Designing an antibody Fv against the sulfur carrier protein ThiS

The target is ThiS from the Terrabacteria group: MKLTVNGEALEIEKSINVRELLVVAKADQPEYVTVQLNGEFVDHSGFDNTFVGDGDTVEFLYFMGGGAR

The starting heavy and light chains, each numbered sequentially: VH: EVQLVESGGGLVQPGGSLRLSCAASGYTFSKYSMNWVRQAPGKGLEWMGWIDTDSGKTIYADSVKGRFTFSLDTSKSTAYLQMNSLRAEDTAVYYCAREGSLFVMEYWGQGTLVTVSS VL: DIQMTQSPSSLSASVGDRVTITCKASQNIHVLLAWYQQKPGKAPKALIYSASTLQSGVPYRFSGSGSGTDFTLTISSLQPEDFATYYCQQGISFPDTFGQGTKVEIK

The two are predicted to dock like this:
Amino acid sequence: MKLTVNGEALEIEKSINVRELLVVAKADQPEYVTVQLNGEFVDHSGFDNTFVGDGDTVEFLYFMGGGAR
Amino acid sequence: EVQLVESGGGLVQPGGSLRLSCAASGYTFSKYSMNWVRQAPGKGLEWMGWIDTDSGKTIYADSVKGRFTFSLDTSKSTAYLQMNSLRAEDTAVYYCAREGSLFVMEYWGQGTLVTVSS
Amino acid sequence: DIQMTQSPSSLSASVGDRVTITCKASQNIHVLLAWYQQKPGKAPKALIYSASTLQSGVPYRFSGSGSGTDFTLTISSLQPEDFATYYCQQGISFPDTFGQGTKVEIK
């Protein structure tokens, strides 16, 4: 599958969830990251059960003081 | 406690067939996919394929494609490996290995020996 | 297919030695590399996943590093129970592939 993570292309054959994507994409501070999948927020409790797919757009956002991060 | 137990290995003649079982316990069977891996005597590990224990989707290594078939009995939490048209080069210890996070083979069975000899 | 190449194929070392094993992937596998230990007559045991994360119960003398194509398993102070064969494995794409193994023997 091909997806976009923070505007950059990522190509992975196997199915992965959001928690696994944070590792593959080397997300900083995964405990504090906010994730949007196709414009929809993914709660931290859903990271293990929310899978990404072909053509998805994912944004890692760091909300630790109103965007100062 | 997660356990995987292979069984069904033995001596078989070339061209013969054998069915291996992988009985799983200690976890929700459909939540984790299963790999089959073999090791010829004195050799390294060879991935033979994978089965999605939820959907039943299978992927086979080229070396076994068309001769080996993976299947499931979800009511028994058991994966099966049907081996047909066996050859001497199929002589190996056969393992099942449960897929974990980021595709690690997290838990392995003890293995079952298949010997293909005249 | 992704080829995994381990180095060395075998080594002899003494108890207390620092041991380093390398694994090279033929293409970028990000951090999707696992290390396994196999003792004679036993099934492989997962040591490390995602290049550097120790499996539960694995002694801290084991560590892993690397990303992309070049990966390292380090045993900081070799113990008698560490004599085994070690394998790396990529899981990013089918077919899954293992390195050829590194046998660690007592000197």
């Amino acid at each position: 599958m091909k997806l976009t993570v923070n505007g950059e292309a990522l190509e992975i054959e196997k199915s992965i969830n959001v928690r696994e994507l944070l590792v593959v994409a080397k997300a900083d501070q995964p405990e504090y990251v906010t994730v949007q999948l196709n414009g929809e927020f993914v709660d931290h409790s859903g990271f293990d059960n929310t899978f990404v797919g072909d053509g998805d757009t994912v944004e890692f956002l760091y909300f630790m003081g109103g965007g100062a991060r | 406690e997660v356990q995987l137990v292979e069984s069904g290995g033995g001596l078989v003649q070339p061209g013969g067939s054998l069915r291996l079982s992988c009985a799983a316990s200690g976890y929700t069977f459909s939540k984790y996919s299963m790999n089959w891996v073999r090791q010829a005597p004195g050799k390294g590990l060879e991935w033979m394929g994978w089965i999605d224990t939820d959907s039943g989707k299978t992927i086979y290594a080229d070396s076994v494609k068309g001769r080996f078939t993976f299947s499931l009995d979800t009511s028994k939490s058991t994966a099966y490996l049907q081996m047909n048209s066996l050859r001497a080069e199929d002589t190996a210890v056969y393992y099942c290995a449960r897929e974990g996070s980021l595709f690690v083979m997290e838990y392995w069975g003890q293995g079952t020996l298949v010997t293909v000899s005249s | 297919d992704i080829q995994m190449t381990q180095s060395p194929s075998s080594l002899s070392a003494s108890v207390g030695d620092r041991v380093t094993i390398t694994c090279k992937a033929s293409q970028n596998i990000h951090v999707l590399l696992a290390w396994y230990q196999q003792k004679p007559g036993k099934a492989p045991k997962a040591l490390i996943y995602s290049a550097s994360t120790l499996q539960s119960g694995v002694p801290y003398r084991f560590s892993g590093s690397g990303s992309g194509t070049d990966f390292t398993l380090t045993i900081s102070s070799l113990q008698p129970e560490d004599f085994a064969t070690y394998y790396c494995q990529q899981g990013i794409s089918f077919p899954d592939t293992f390195g050829q193994g590194t046998k660690v023997e007592i000197k």

Every structure and effect described here is computed rather than measured.

1. Heavy Phe103, in CDR-H3, rests against target Lys14 and Ile16. Does Phe103→Asp weaken the predicted interaction? Yes, greatly. The model finds no reliable binding arrangement. Although aspartate could pair with a lysine, this site probably needs a broad nonpolar surface against Ile16 and the hydrocarbon stem of Lys14.

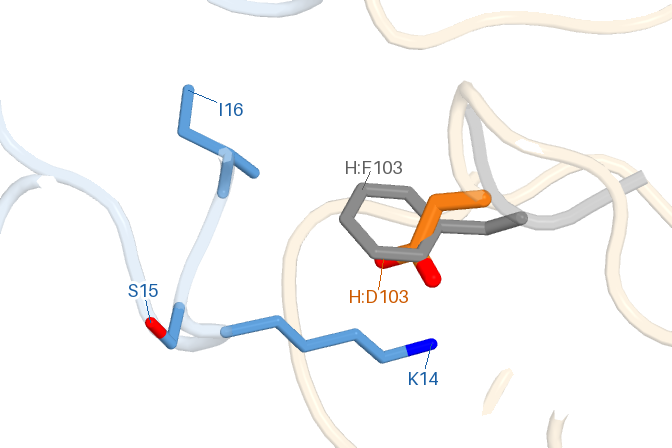
Heavy Phe103→Asp near target Lys14, Ser15 and Ile16, with the old side chain gray, the new one orange and target residues blue. Only one of the repeated predictions is pictured each time, with dashes for its possible hydrogen bonds; only those that persist from model to model count as bonds in the text.

2. Light His30, in CDR-L1, lies against target Leu10 and Val24. Is His30→Tyr bad news for predicted binding? No, it is good news, and this variant becomes the current lead. Tyrosine keeps both contacts and adds a hydrogen bond to the backbone of target Glu11. Its longer reach probably lets it cover nonpolar residues while meeting the strand's polar backbone.

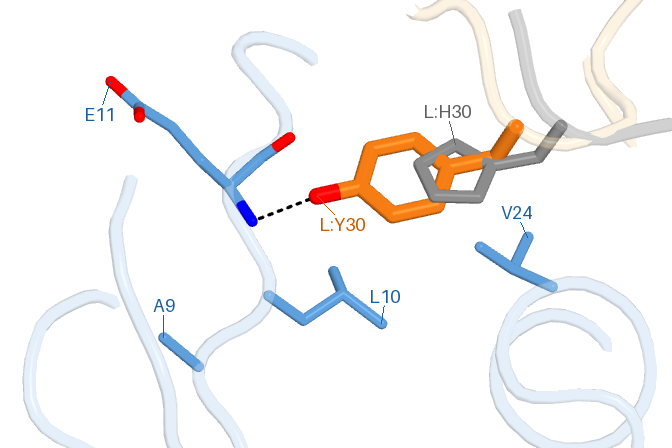
Light His30→Tyr near target Leu10, Glu11 and Val24.

3. Light Phe94, in CDR-L3, leans on target Glu13 and Lys14 and hydrogen-bonds to Glu13 through its backbone. Does Phe94→Gln weaken or strengthen the modelled association? It weakens it sharply. The backbone bond and Lys14 contact survive, but packing against Glu13 disappears, and light Ser93 trades its own packing there for a hydrogen bond. These charged target residues apparently favor a ring across their stems.

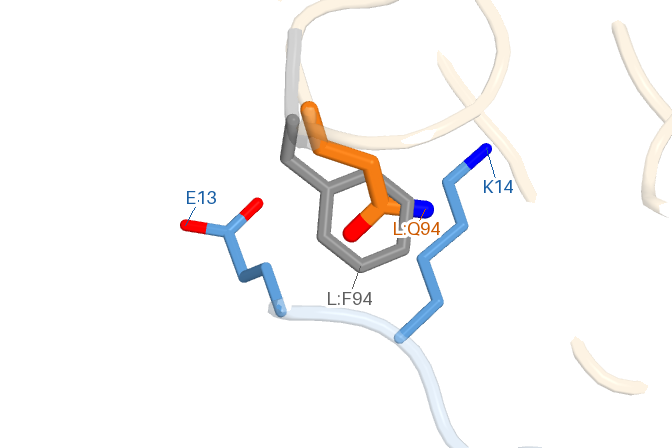
Light Phe94→Gln near target Glu13 and Lys14.

4. Light Asp96, in CDR-L3, forms a salt bridge with target Lys14. Does Asp96→Pro weaken the predicted interaction? Yes, severely. No convincing complex emerges. Proline removes the negative charge and constrains the backbone, and either could be responsible.

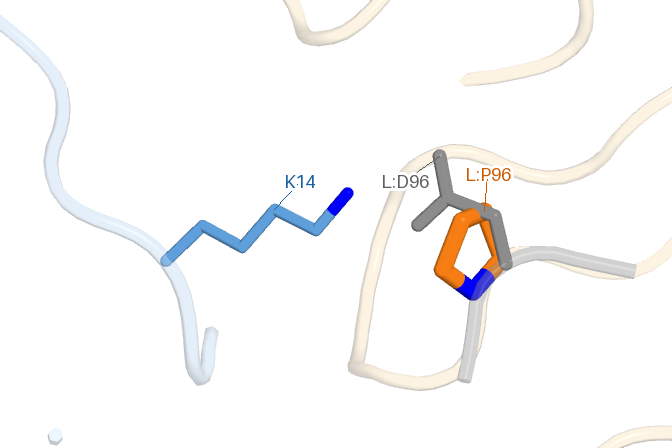
Light Asp96→Pro, laid onto the earlier design's pose, near target Lys14.

5. In light CDR-L1, Tyr30 meets target Leu10, Glu11 and Val24, Val31 meets Val23, and Leu32 meets Ile12 and Val24. Is Tyr30→Val/Val31→Tyr/Leu32→Ile bad news for predicted binding? Yes, very bad. Val30 and Ile32 only graze the target, while Tyr31 shifts to target Val24 and Lys26. Light Ser67 loses its hydrogen bond to Lys26, and light Phe94 its packing against Glu13. The loop seems to fit less well, though no single replacement can be blamed.

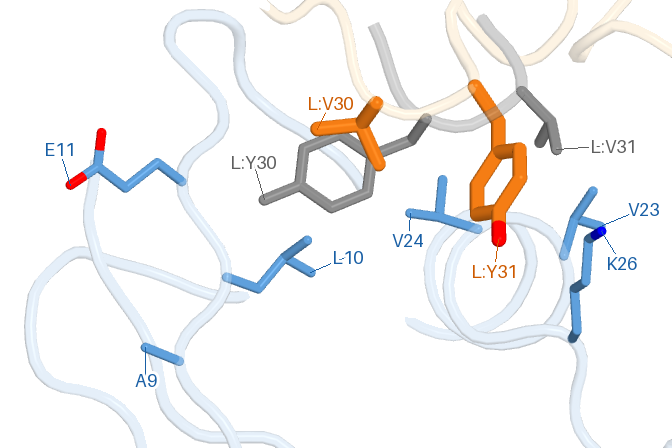
Light Tyr30→Val and Val31→Tyr near target Leu10, Glu11, Val23, Val24 and Lys26.

6. Heavy Asp52, in CDR-H2, has no lasting contact with the target. Does Asp52→Asn weaken or strengthen the modelled association? It does neither, and the current lead stays. Asparagine also sits apart from the target, which probably explains why removing the charge matters little.

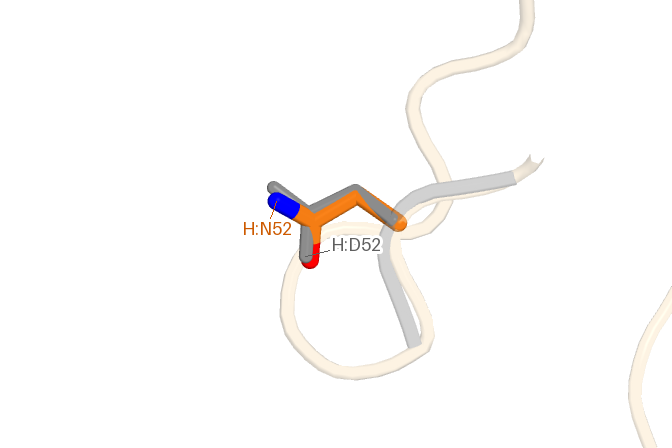
Heavy Asp52→Asn, with no target residue close enough to draw.

7. Light Val31 sits against Val23 on the target's helix. Does Val31→Trp weaken the predicted interaction? Yes, by a wide margin. The binder can no longer be placed with confidence. Tryptophan is nonpolar too, but is probably too bulky for this spot.

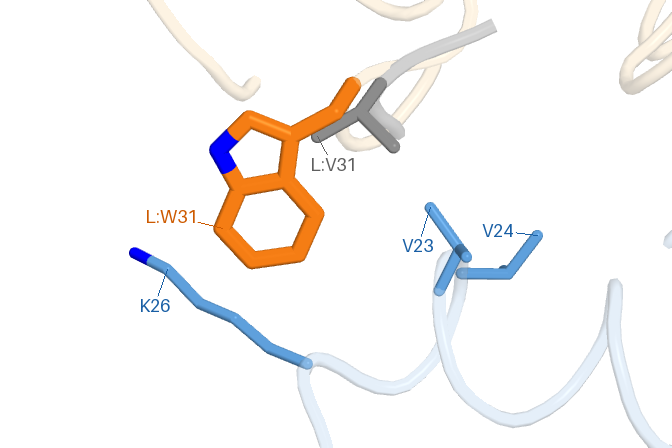
Light Val31→Trp near target Val23, Val24 and Lys26.

8. Heavy Leu102, in CDR-H3, contacts target Glu20 and Val23, with a backbone hydrogen bond to Glu20. Light Gln55, in CDR-L2, makes no steady contact, and light Phe94 covers target Glu13 and Lys14. Is heavy Leu102→Phe/light Gln55→Asn/light Phe94→Leu bad news for predicted binding? Yes, the loss is large. The model settles on no dependable arrangement. Added bulk at 102 and the missing ring at 94 are plausible causes, but this step cannot separate them.

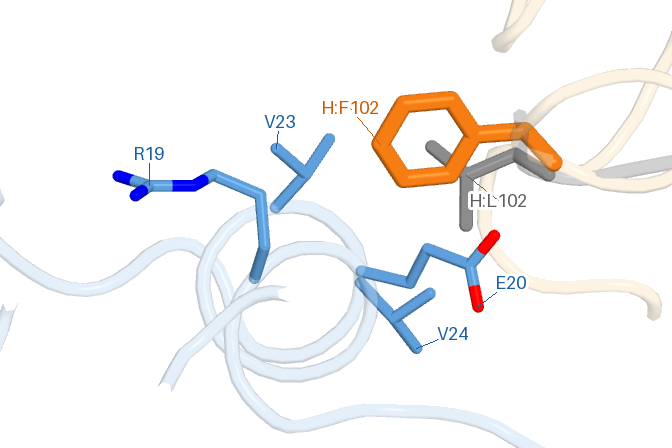
Heavy Leu102→Phe near target Arg19, Glu20, Val23 and Val24.

9. Light Ile92, in CDR-L3, touches target Ile12. Does Ile92→Val weaken or strengthen the modelled association? Neither, so it is not kept. Valine still touches Ile12 and gains a backbone-to-backbone hydrogen bond with target Glu13, while light Tyr30 also reaches Ile12. The extra contacts bring no evident benefit, but the site seems to tolerate a smaller nonpolar residue.

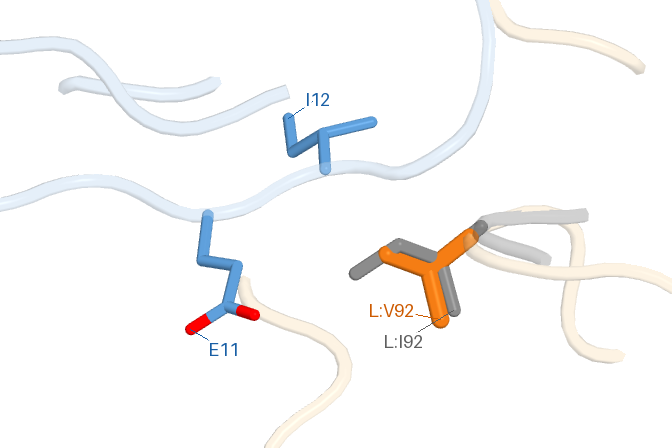
Light Ile92→Val near target Glu11 and Ile12.

10. In the current lead, heavy Phe103 touches target Ile12, Lys14 and Ile16, light Tyr30 touches Leu10, Glu11 and Val24, and light Leu32 touches Ile12 and Val24. Does heavy Phe103→Val/light Tyr30→Asn/light Leu32→Gly weaken the predicted interaction? Yes, drastically. No credible complex forms in the model. Every replacement shrinks a side chain, so together they probably strip away too much nonpolar contact.

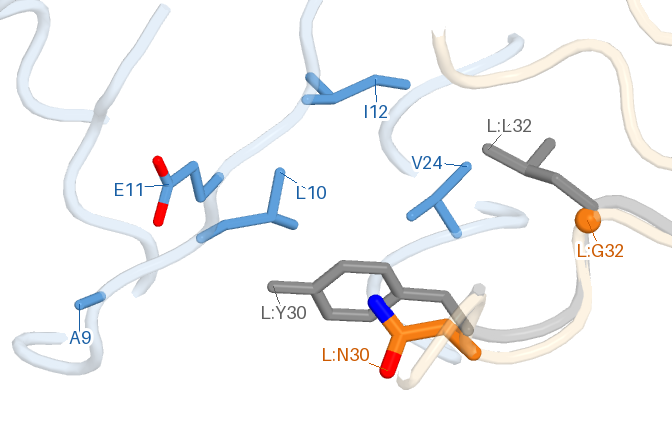
Light Tyr30→Asn and Leu32→Gly, laid onto the earlier design's pose, near target Leu10, Glu11, Ile12 and Val24.

11. Heavy Phe103 and light Ile92 share target Ile12, while light Tyr30 covers Leu10 and Val24. Is heavy Phe103→Lys/light Tyr30→Lys/light Ile92→Asp bad news for predicted binding? Yes, very much so. The binder's placement becomes uncertain. Burying charges against nonpolar residues is costly, a likely explanation for the combined effect.

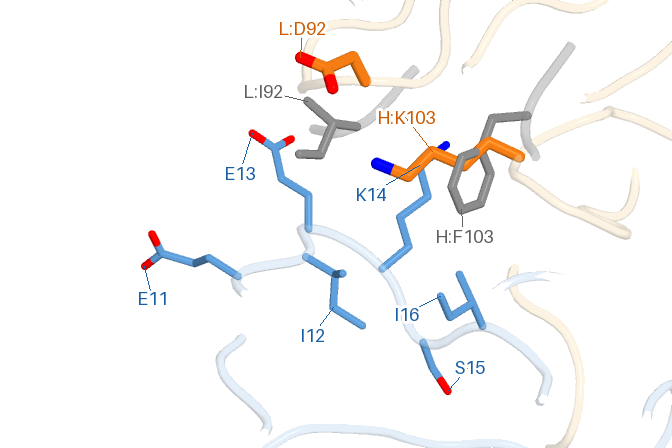
Heavy Phe103→Lys and light Ile92→Asp near the target stretch from Glu11 to Ile16.

12. Heavy Asp52 lies off the interface, light Ile92 meets target Ile12, and light Phe94 meets Glu13 and Lys14. Does heavy Asp52→Asn/light Ile92→Phe/light Phe94→Trp weaken or strengthen the modelled association? It strengthens it, and all three replacements join the current lead. Phe92 and Trp94 keep their predecessors' contacts. Light Ser93 switches from packing to hydrogen bonding with target Glu13, and light Tyr30 loses its bond to Glu11. Asn52 still touches nothing steadily and was neutral alone, so the larger aromatic surfaces probably account for the gain, though neither is tested separately.

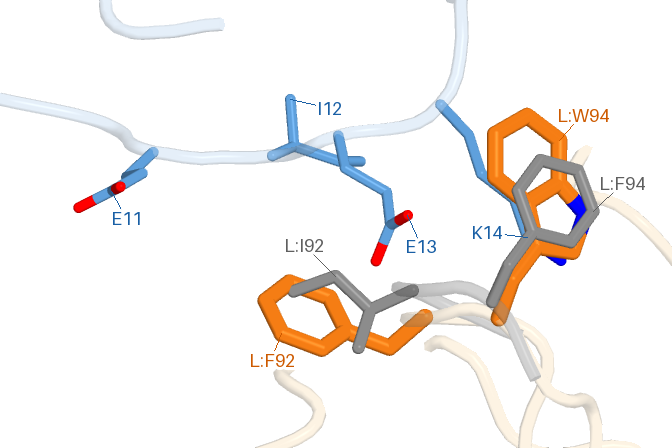
Light Ile92→Phe and Phe94→Trp near target Glu11, Ile12, Glu13 and Lys14.

13. Light Val31 rests on target Val23, light Ser50 in CDR-L2 just brushes it, and light Phe92 rests on Ile12. Does Val31→Met/Ser50→Leu/Phe92→Tyr weaken the predicted interaction? Yes, greatly. Leu50 takes over Val23 as Met31 pulls back. Tyr92 exchanges Ile12 for a hydrogen bond to the target's Glu11 backbone, heavy Phe103 picks up Ile12, and light Ser67 loses its bond to Lys26. The new contacts apparently fail to repay those lost, though individual effects remain unknown.

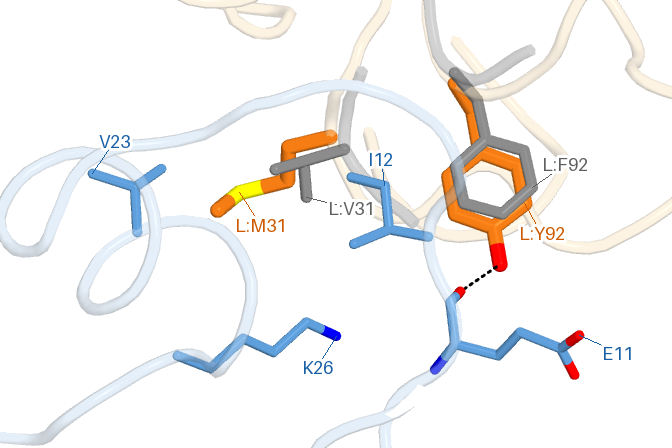
Light Phe92→Tyr and Val31→Met near target Glu11, Ile12, Val23 and Lys26.

14. Heavy Phe103 contacts target Lys14 and Ile16, the backbone of light Gly91 hydrogen-bonds to Lys14, and light Phe92 contacts Ile12. Is heavy Phe103→Ile/light Gly91→Asn/light Phe92→Ile bad news for predicted binding? Yes, seriously so. The model offers no trustworthy arrangement. Isoleucine served at 92 in earlier leads, so suspicion falls more on losing the ring at 103 or crowding Lys14 with a side chain at 91.

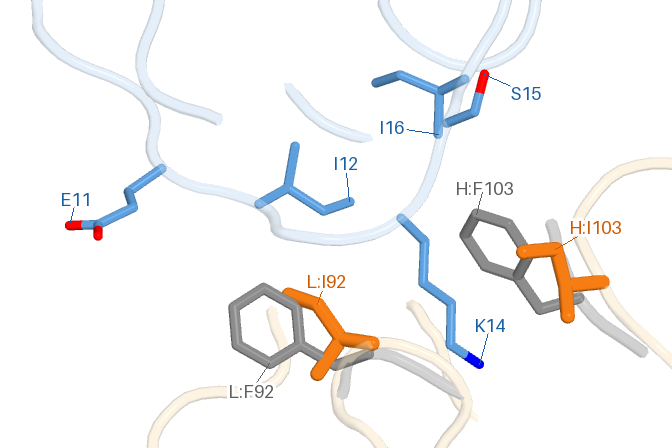
Heavy Phe103→Ile and light Phe92→Ile, laid onto the earlier design's pose, near target Ile12, Lys14 and Ile16.

15. Heavy Ser101 skims target Glu20, heavy Leu102 contacts Glu20 and Val23, and light Ser93 hydrogen-bonds to Glu13. Does heavy Ser101→Gly/heavy Leu102→Tyr/light Ser93→Arg weaken or strengthen the modelled association? It weakens it considerably. Gly101 and Tyr102 preserve the old contacts, while Arg93 lies against Glu13 without forming a salt bridge. Heavy Phe103 loses target Ile16 and light Phe92 loses Ile12, suggesting that the combination disturbs neighboring packing.

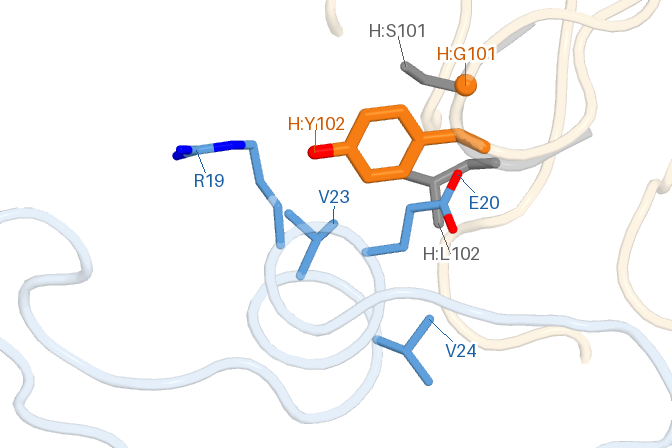
Heavy Leu102→Tyr and Ser101→Gly near target Arg19, Glu20, Val23 and Val24.

The best design comes from step 12 and carries heavy Asp52→Asn and light His30→Tyr/Ile92→Phe/Phe94→Trp. Its predicted binding is far better than at the start, with moderate confidence in the modelled interface.

Its sequences are: VH: EVQLVESGGGLVQPGGSLRLSCAASGYTFSKYSMNWVRQAPGKGLEWMGWINTDSGKTIYADSVKGRFTFSLDTSKSTAYLQMNSLRAEDTAVYYCAREGSLFVMEYWGQGTLVTVSS VL: DIQMTQSPSSLSASVGDRVTITCKASQNIYVLLAWYQQKPGKAPKALIYSASTLQSGVPYRFSGSGSGTDFTLTISSLQPEDFATYYCQQGFSWPDTFGQGTKVEIK

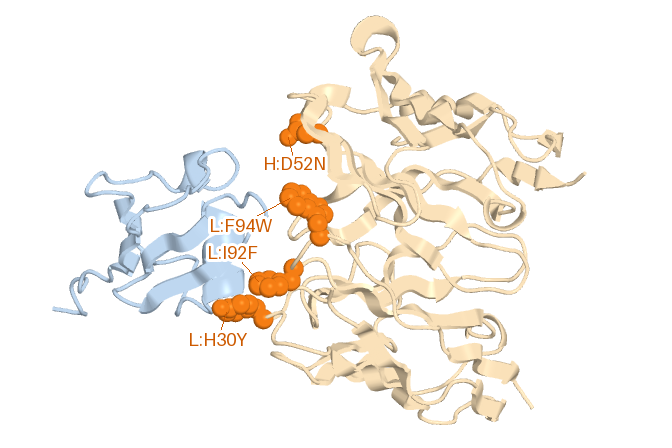
The final complex, with the target pale blue, the binder pale orange and side chains that differ from the start as orange spheres.

Against ThiS, the predictions favor aromatic cover along the target's strand and adjoining loop: light Phe92 on Ile12, light Trp94 on Glu13 and Lys14, and heavy Phe103 on Lys14 and Ile16. Lys14 also receives a salt bridge from light Asp96 and a backbone hydrogen bond from light Gly91, while light Ser93 and Ser67 bond to target Glu13 and Lys26.

On the target's helix, they favor light Tyr30 and Leu32 against Val24, compact light Val31 against Val23, and heavy Leu102 against Glu20 and Val23. Single replacements argue against aspartate at heavy 103, and against tryptophan at light 31, glutamine at light 94 and proline at light 96. Combined replacements suggest, less firmly, avoiding charged or shortened side chains across the nonpolar patch, rings at heavy 102, and hydrogen bonds gained at the expense of packing.